The target is an ASCH domain-containing protein from Piscirickettsiaceae.

Target sequence: MKALIIKQPWVDLILSGKKTWEMRSRPTNIRGRIGIIEQGTGLIVGEVKVSYSMPFEANELSSSFYYRNHRIKDIDVLKKYRHAWVFEDAKRYEKPIPYKHPQGAVVWVNIGEPACDSARIKGQQP

Starting minibinder: QNPYPYNPQDDNGGAGADPETRAYRRALQAMSPAERAERFERNFQEGLRHMSPEMRREVLEARRRARQ

This is the structural model for those sequences.
């Protein structure tokens, strides 16, 4: 499983489902479930499904309609980060999972074994 | 100003950037403006295919207003 490194407060917006569009400077071909690493913690705090990515012009993104998805108010940010990585089915882990940060990783981390310590998902029981 | 600046780490220079970000930058630098526009449009249209009819309508309306 891959995991994506994200800063607060964006982690909480993503894992609550309020922010479904992670705005980036490039598209992604990653699909399926990914972990969410809260930057600076050494922890995987949840997961989302990557559904697709899609580009926009910045003047499209500034409307209140798109704000509900990306949660970004700063137009200068939207001029740089015009690719929405579209998430769905966000889940916060009941117990965050420690991981070992590989040297040089800044966007993606390969976690290796997704099932060992991540069997529990917040609000999801067998 | 925004006290929590949105700054994705996909632009963290060459030394620490992931291979996908580096490859994307190289690919764009090799493209003409027309080729970049074609890639942008193709990916936009692909994104529309994932949307509900209601959301697709809103997105297309927003684009028409922006291009006007």
């Amino acid at each position: 499983m891959k995991a994506l490194i994200i800063k607060q407060p964006w982690v909480d917006l993503i894992l609550s489902g309020k922010k479904t569009w992670e705005m980036r400077s490039r598209p992604t071909n990653i699909r399926g479930r990914i972990g969410i690493i809260e930057q600076g913690t050494g922890l995987i705090v949840g997961e989302v499904k990557v559904s697709y990515s899609m580009p926009f012009e910045a003047n499209e993104l500034s409307s209140s309609f798109y704000y509900r998805n990306h949660r970004i108010k700063d137009i200068d940010v939207l001029k740089k980060y015009r690719h929405a990585w579209v998430f769905e089915d966000a889940k916060r882990y009941e117990k965050p999972i420690p991981y070992k940060h590989p040297q040089g990783a800044v966007v993606w981390v390969n976690i290796g074994e997704p099932a060992c310590d991540s069997a529990r998902i917040k609000g999801q029981q067998p | 100003q925004n006290p929590y600046p949105y700054n994705p780490q996909d632009d963290n220079g060459g030394a620490g950037a992931d291979p996908e970000t580096r490859a994307y930058r190289r690919a764009l630098q090799a493209m003409s403006p027309a080729e970049r526009a074609e890639r942008f449009e193709r990916n936009f249209q692909e994104g529309l295919r994932h949307m509900s009819p209601e959301m697709r309508r809103e997105v297309l309306e927003a684009r028409r207003r922006a291009r006007q």

All structures and binding effects here are predictions from computer models, not measurements.

## Round 1: N43R

Problem: If I introduce N43R into the binder's second helix, does predicted binding go down?

Solution: No, it goes up. Asparagine contacts only target P55, while the longer arginine also reaches target P27, which probably explains the gain. This design becomes the running best.

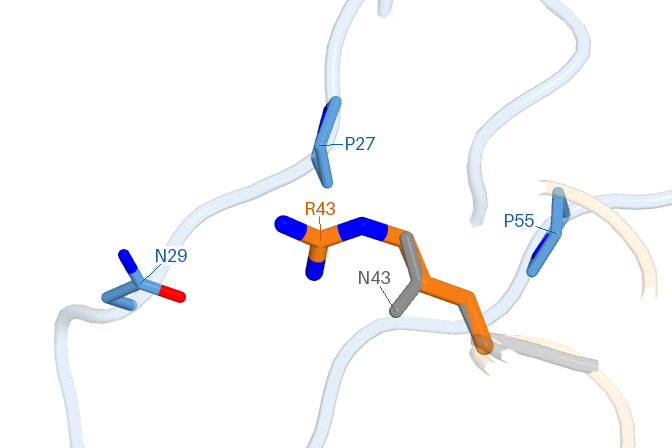
N43R near target P27, N29 and P55, with the old side chain gray, the new one orange and target residues blue. Dashes in these pictures mark polar contacts in a single prediction; only those that persist from model to model count as bonds in the text.

## Round 2: E20D

Problem: Does E20D, in the first helix, reduce the binder's predicted affinity?

Solution: No, it stays about level. The shorter acid keeps the salt bridge to target R26. Elsewhere, binder Y4 gains a hydrogen bond to target Q39, while binder Y6 loses those to target E22 and M23. The swap is not kept.

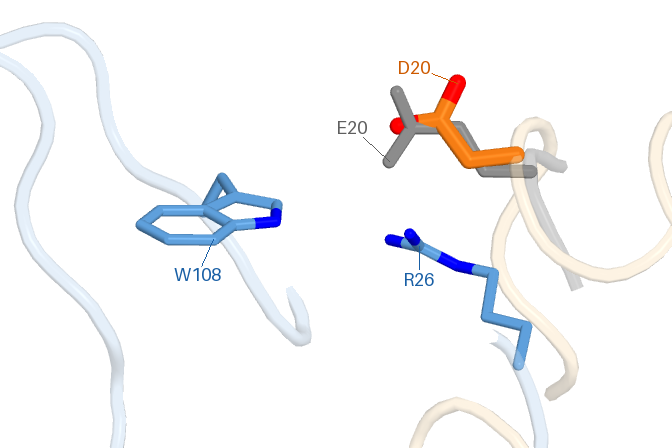
E20D beside target R26 and W108.

## Round 3: R63K

Problem: Does R63K, in the third helix, impair modelled binding?

Solution: Yes, it does. Lysine forms a salt bridge with target E60, which arginine only grazes, but binder A66 loses its backbone hydrogen bond to target N59. That loss may outweigh the new charge pair. R63 stays.

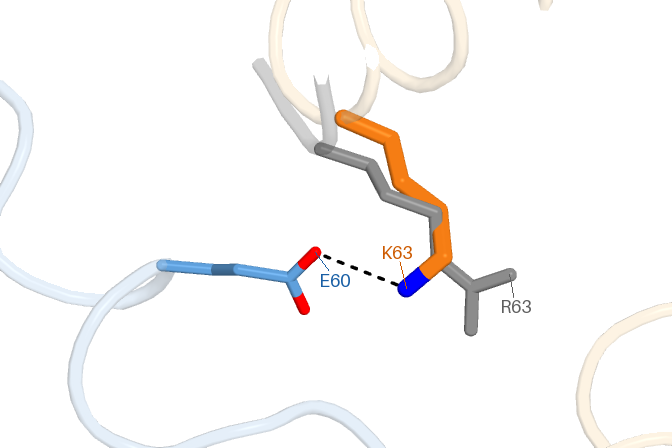
R63K beside target E60.

## Round 4: D11Y and T21D

Problem: Are D11Y and T21D together expected to increase affinity?

Solution: No, little change is expected. Loop residue 11 gives up a salt bridge with target K80 to enter the pocket lined by target W10, M23, I72, V77 and Y81. The binder shifts, and its Y6 loses its hydrogen bonds there, so one tyrosine seems to replace another. Residue 21 moves its hydrogen bond from target R26 to S25. Neither swap is kept.

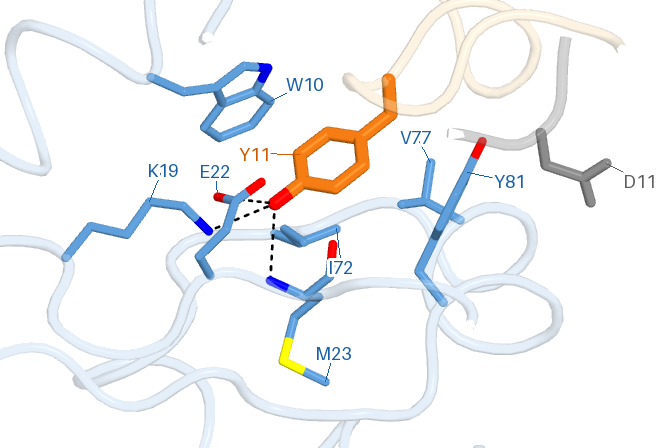
D11Y among target W10, E22, M23 and Y81, with the old binder laid onto the new pose.

## Round 5: E20Q and R63E

Problem: If I introduce E20Q and R63E, does predicted binding go down?

Solution: Yes, sharply, and no reliable bound structure emerges. Glutamine removes the charge that pairs with target R26, and glutamate puts an acid near target E60. Either could be responsible, and both are discarded.

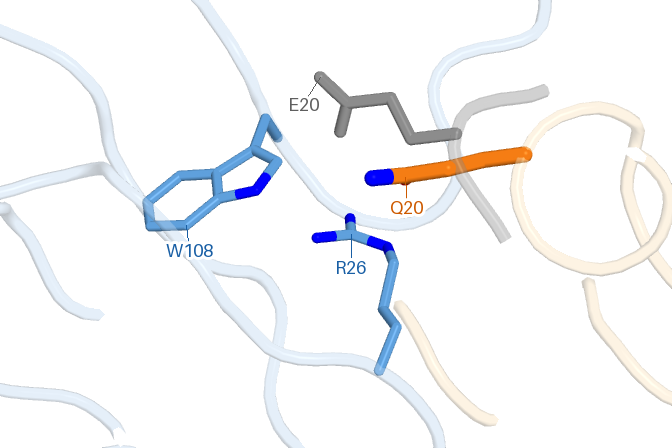
E20Q near target R26 and W108, with the variant laid onto the earlier design's pose.

## Round 6: Q9I

Problem: Does Q9I, in the N-terminal loop, reduce predicted affinity?

Solution: No, it leaves it much as is. Glutamine only brushes target I5, R24, Q39, V106 and V107. Isoleucine settles against I5 and Q39, apparently adding too little to matter. Q9 stays.

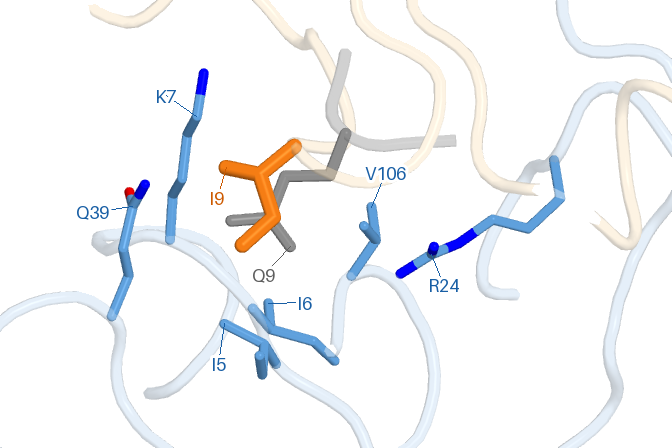
Q9I near target I5, R24, Q39 and V106.

## Round 7: Q9D

Problem: Does Q9D impair modelled binding?

Solution: No, binding is left intact. Aspartate replaces glutamine's glancing contacts with a hydrogen bond to target S25 and contact with target Y81. Since a greasy and an acidic residue fare alike, this position seems permissive. The running best is unchanged.

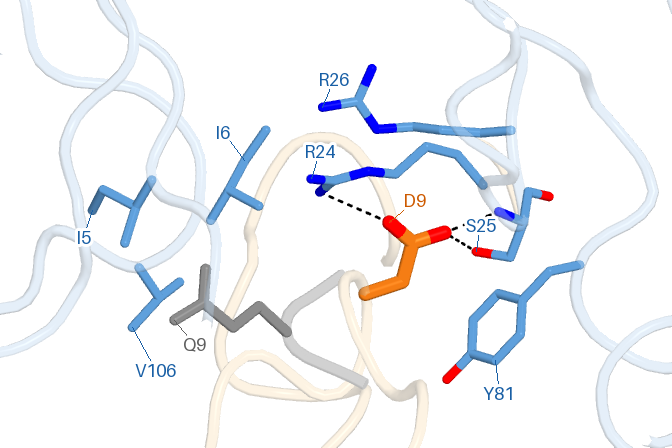
Q9D near target R24, S25 and Y81.

## Round 8: L48P

Problem: Is L48P, in the second helix, expected to increase affinity?

Solution: No, a large decrease is expected, and the binder has no dependable placement. Leucine lies against target M54. Proline shortens that side chain and lacks the backbone NH a helix needs, so it may disturb both contact and fold. L48 stays.

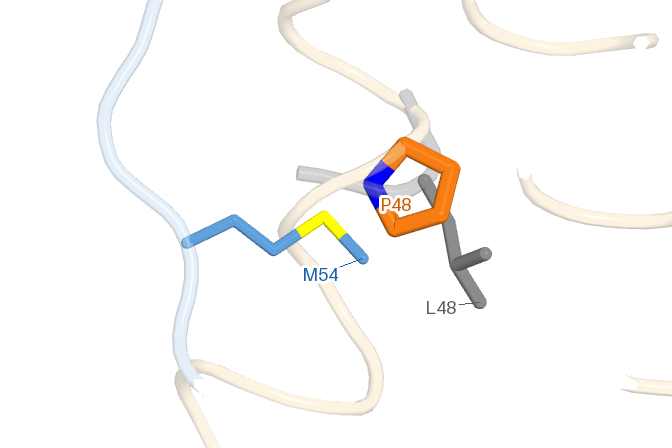
L48P beside target M54.

## Round 9: N7Y and Q9N

Problem: If I introduce the loop swaps N7Y and Q9N, does predicted binding go down?

Solution: No, it holds steady. Residue 7, which hardly reached target Y81, now fills the pocket and hydrogen-bonds to target K19, E22 and M23. Binder N9 bonds to target K7, E22 and R24. However, binder Y6 loses its bonds to E22 and M23, so the gains and losses may cancel. Neither swap is kept.

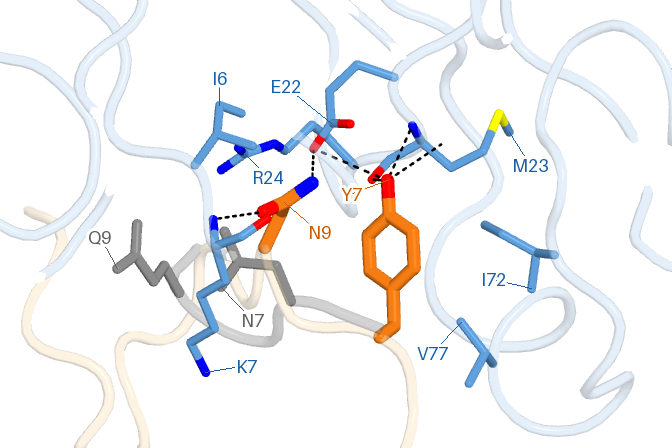
N7Y and Q9N near target K7, E22, M23 and R24.

## Round 10: Y24F and L28E

Problem: Do Y24F and L28E, both in the first helix, reduce predicted affinity?

Solution: No, they raise it. Phenylalanine keeps the ring against target R26 and P27 but loses the hydrogen bond to target H83. Residue 28 has no lasting target contact before or after. The contacts do not explain the gain, and neither swap can be credited alone. Both join N43R in the running best.

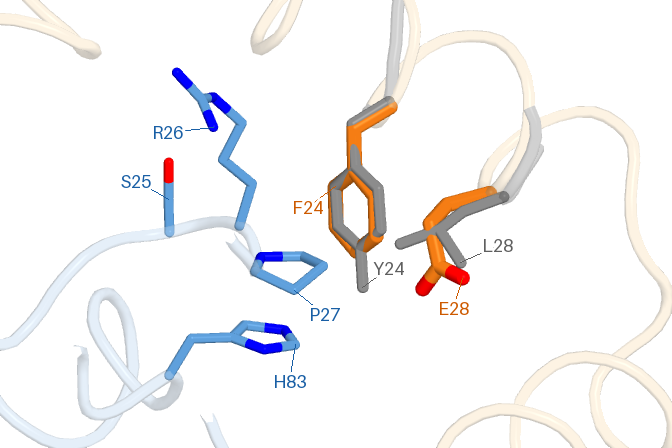
Y24F and L28E, with target R26, P27 and H83.

## Round 11: A66G

Problem: Does A66G, late in the third helix, impair modelled binding?

Solution: Yes, binding is impaired. Alanine touches target E60 and hydrogen-bonds through its backbone to target N59, whereas glycine only skims N59. Losing the methyl group and loosening the helix could both contribute. Binder D11 also loses contact with target K80. A66 stays.

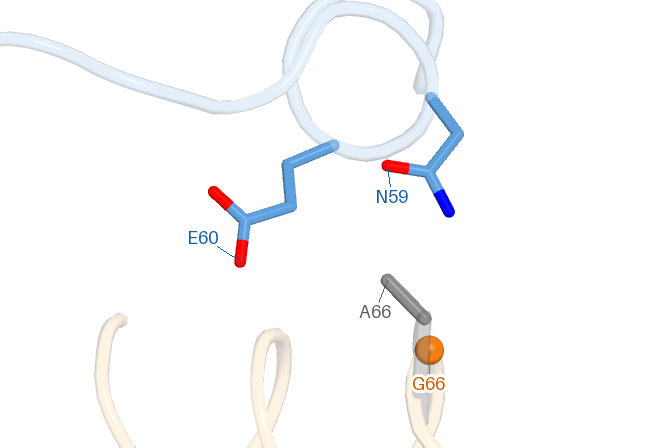
A66G beside target N59 and E60.

## Round 12: G47P and L48K

Problem: Are G47P and L48K expected to increase affinity?

Solution: No, a steep decrease is expected, with no trustworthy model of the complex. Binder G47 sits close to target Y52 and M54, and binder L48 rests on M54. Proline may distort the second helix, while lysine brings charge to a hydrophobic contact. Their effects cannot be separated, and both are dropped.

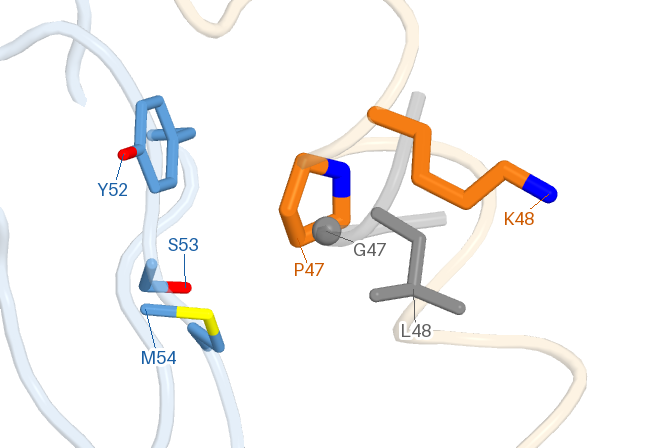
G47P and L48K near target Y52, S53 and M54.

## Round 13: D11Y

Problem: If I introduce D11Y alone, does predicted binding go down?

Solution: No, it holds steady. As in round 4, the binder shifts and residue 11 trades its salt bridge with target K80 for the pocket, bonding to target K19, E22 and M23. Binder Y6 loses its bonds to the latter two, again suggesting an even exchange. D11 stays.

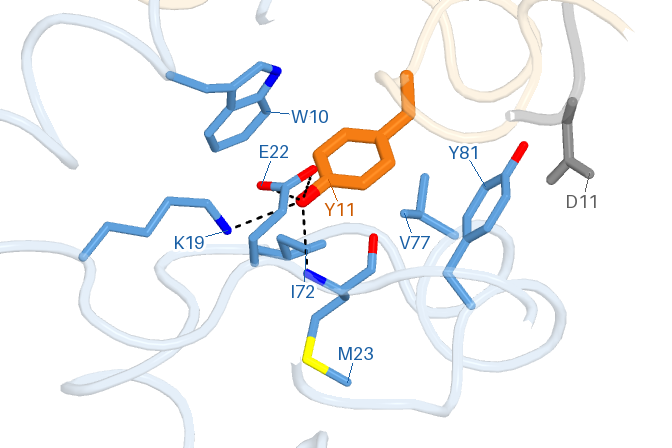
D11Y among target K19, E22, M23 and Y81, with the old binder laid onto the new pose.

## Round 14: F24Y and E46D

Problem: Do F24Y and E46D reduce predicted affinity?

Solution: No, it is essentially unchanged. Tyrosine stays against target R26 and P27 and restores the hydrogen bond to target H83. Neither acid at position 46, in the second helix, holds a target contact. The hydroxyl seems to matter little, though the second swap could mask an effect. Neither is kept.

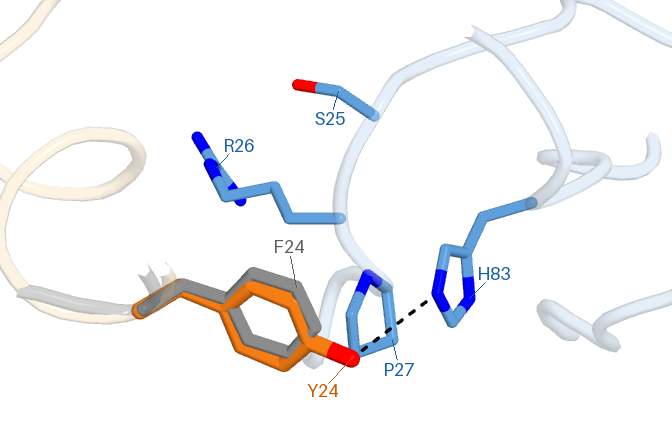
F24Y beside target R26, P27 and H83.

## Round 15: T21I and F40L

Problem: Do T21I and F40L, in the first and second helices, impair modelled binding?

Solution: Yes, severely. Isoleucine touches target R26 but cannot hydrogen-bond to it as threonine does, and binder D18 loses its salt bridge to R26. Phenylalanine spans target P55, F56 and E57, while leucine reaches only P55. Either site could account for the drop, which new contacts elsewhere do not offset. Both swaps are discarded.

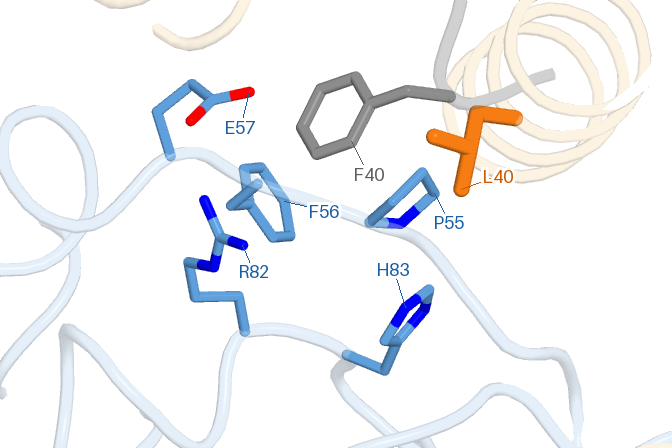
F40L near target P55, F56 and E57.

## Round 16: P8Q and Q9Y

Problem: Are the loop swaps P8Q and Q9Y expected to increase affinity?

Solution: No, about the same affinity is expected. The binder shifts, and residue 8 leaves target R24 and Y81 for W10. Residue 9 leaves target V106 for the pocket, bonding to target K19 and E22, while binder Y6 loses its hold on both. This looks like another exchange of tyrosines, and the running best stands.

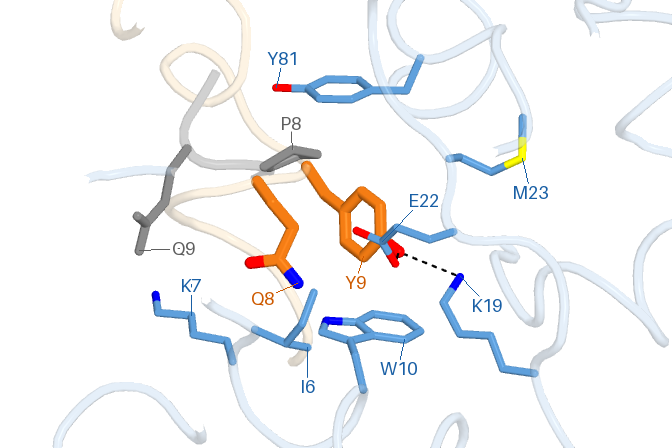
Q9Y and P8Q near target W10, K19, E22 and Y81, with the old binder laid onto the new pose.

## Round 17: N2P

Problem: If I introduce N2P, does predicted binding go down?

Solution: No, it stays level. Asparagine has no stable target contact, while proline leans on target W10. The loose N-terminus has no helix for proline to break, but the added contact seems to bring little. N2 stays.

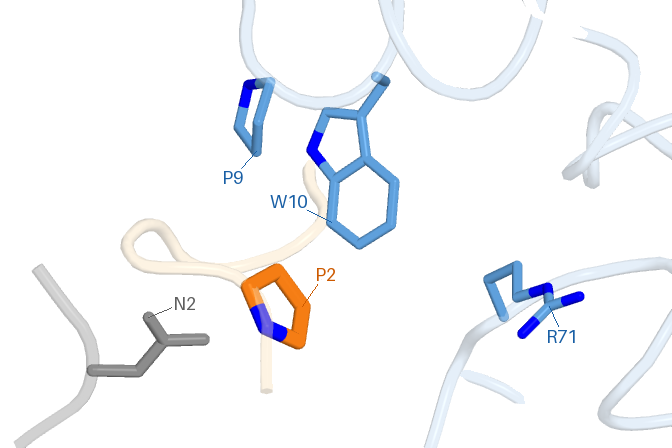
N2P near target P9, W10 and R71, with the old binder laid onto the new pose.

## Round 18: M51Y and A62L

Problem: Do M51Y and A62L reduce predicted affinity?

Solution: No, they leave it about as is. Between the second and third helices, tyrosine touches target M54 as methionine does. Leucine keeps alanine's contact with target Y66 and adds F65, but binder V59 loses F65. The added bulk seems mainly to redistribute contacts, and neither swap is kept.

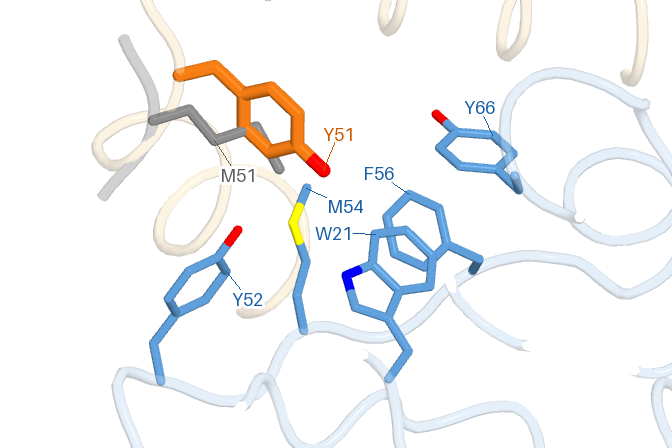
M51Y near target Y52, M54 and F56.

## Round 19: Y6H and R25I

Problem: Do Y6H and R25I impair modelled binding?

Solution: Yes, greatly. Binder Y6 fills the pocket and hydrogen-bonds to target E22 and the M23 backbone. The smaller histidine only grazes target W10, and the binder shifts. In the first helix, residue 25 loses a faint contact with target S25. Vacating the pocket is the likelier cause, though Y6H is not tested alone. Both swaps are dropped.

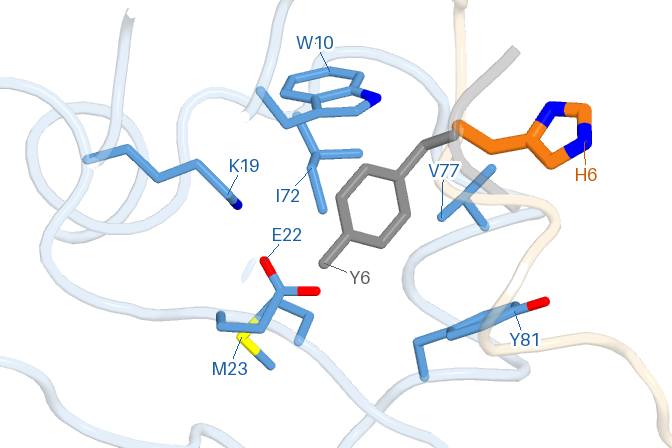
Y6H near target W10, E22, M23 and Y81.

## The overall best

The best design comes from round 10 and carries N43R, Y24F and L28E. It is predicted to bind far better than the start, with a confidently modelled interface.

Final sequence: QNPYPYNPQDDNGGAGADPETRAFRRAEQAMSPAERAERFERRFQEGLRHMSPEMRREVLEARRRARQ

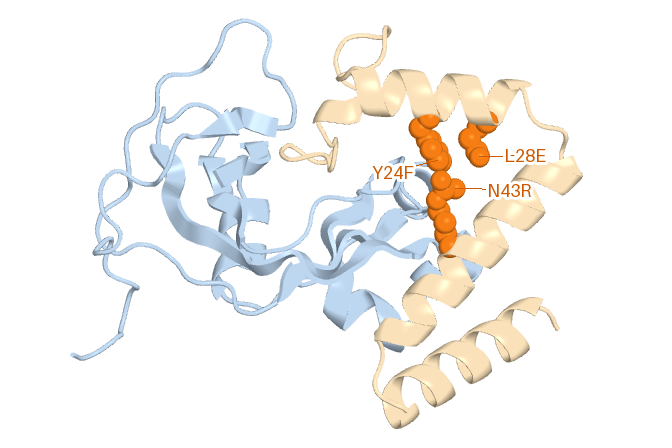
The final complex, with the target pale blue, the binder pale orange and side chains that differ from the start as orange spheres.

## What this target wants

The predictions favor a tyrosine in the pocket formed by target W10, M23, I72, V77 and Y81, with hydrogen bonds to E22 and the M23 backbone. Binder Y6 supplies it, and designs with another tyrosine nearby do no better.

Around target R26, they favor acids at binder 18 and 20, a hydrogen-bonding residue at 21 and an aromatic ring at 24. The best design also has glutamate at 28, whose role is unexplained.

Along target M54, P55 and F56, they favor hydrophobic binder residues F40, F44, L48 and M51, with a long arginine at 43 reaching target P27. In the third helix, binder M55, V59 and A62 cover target F65 and Y66. Near target N59 and E60, arginine is preferred to lysine at 63, and alanine to glycine at 66.

The models argue against proline in the second helix. On the evidence of paired swaps only, they also caution against shrinking Y6 or F40, removing the polar group at 21 or the charge at 20, and putting a charge at 48 or an acid at 63.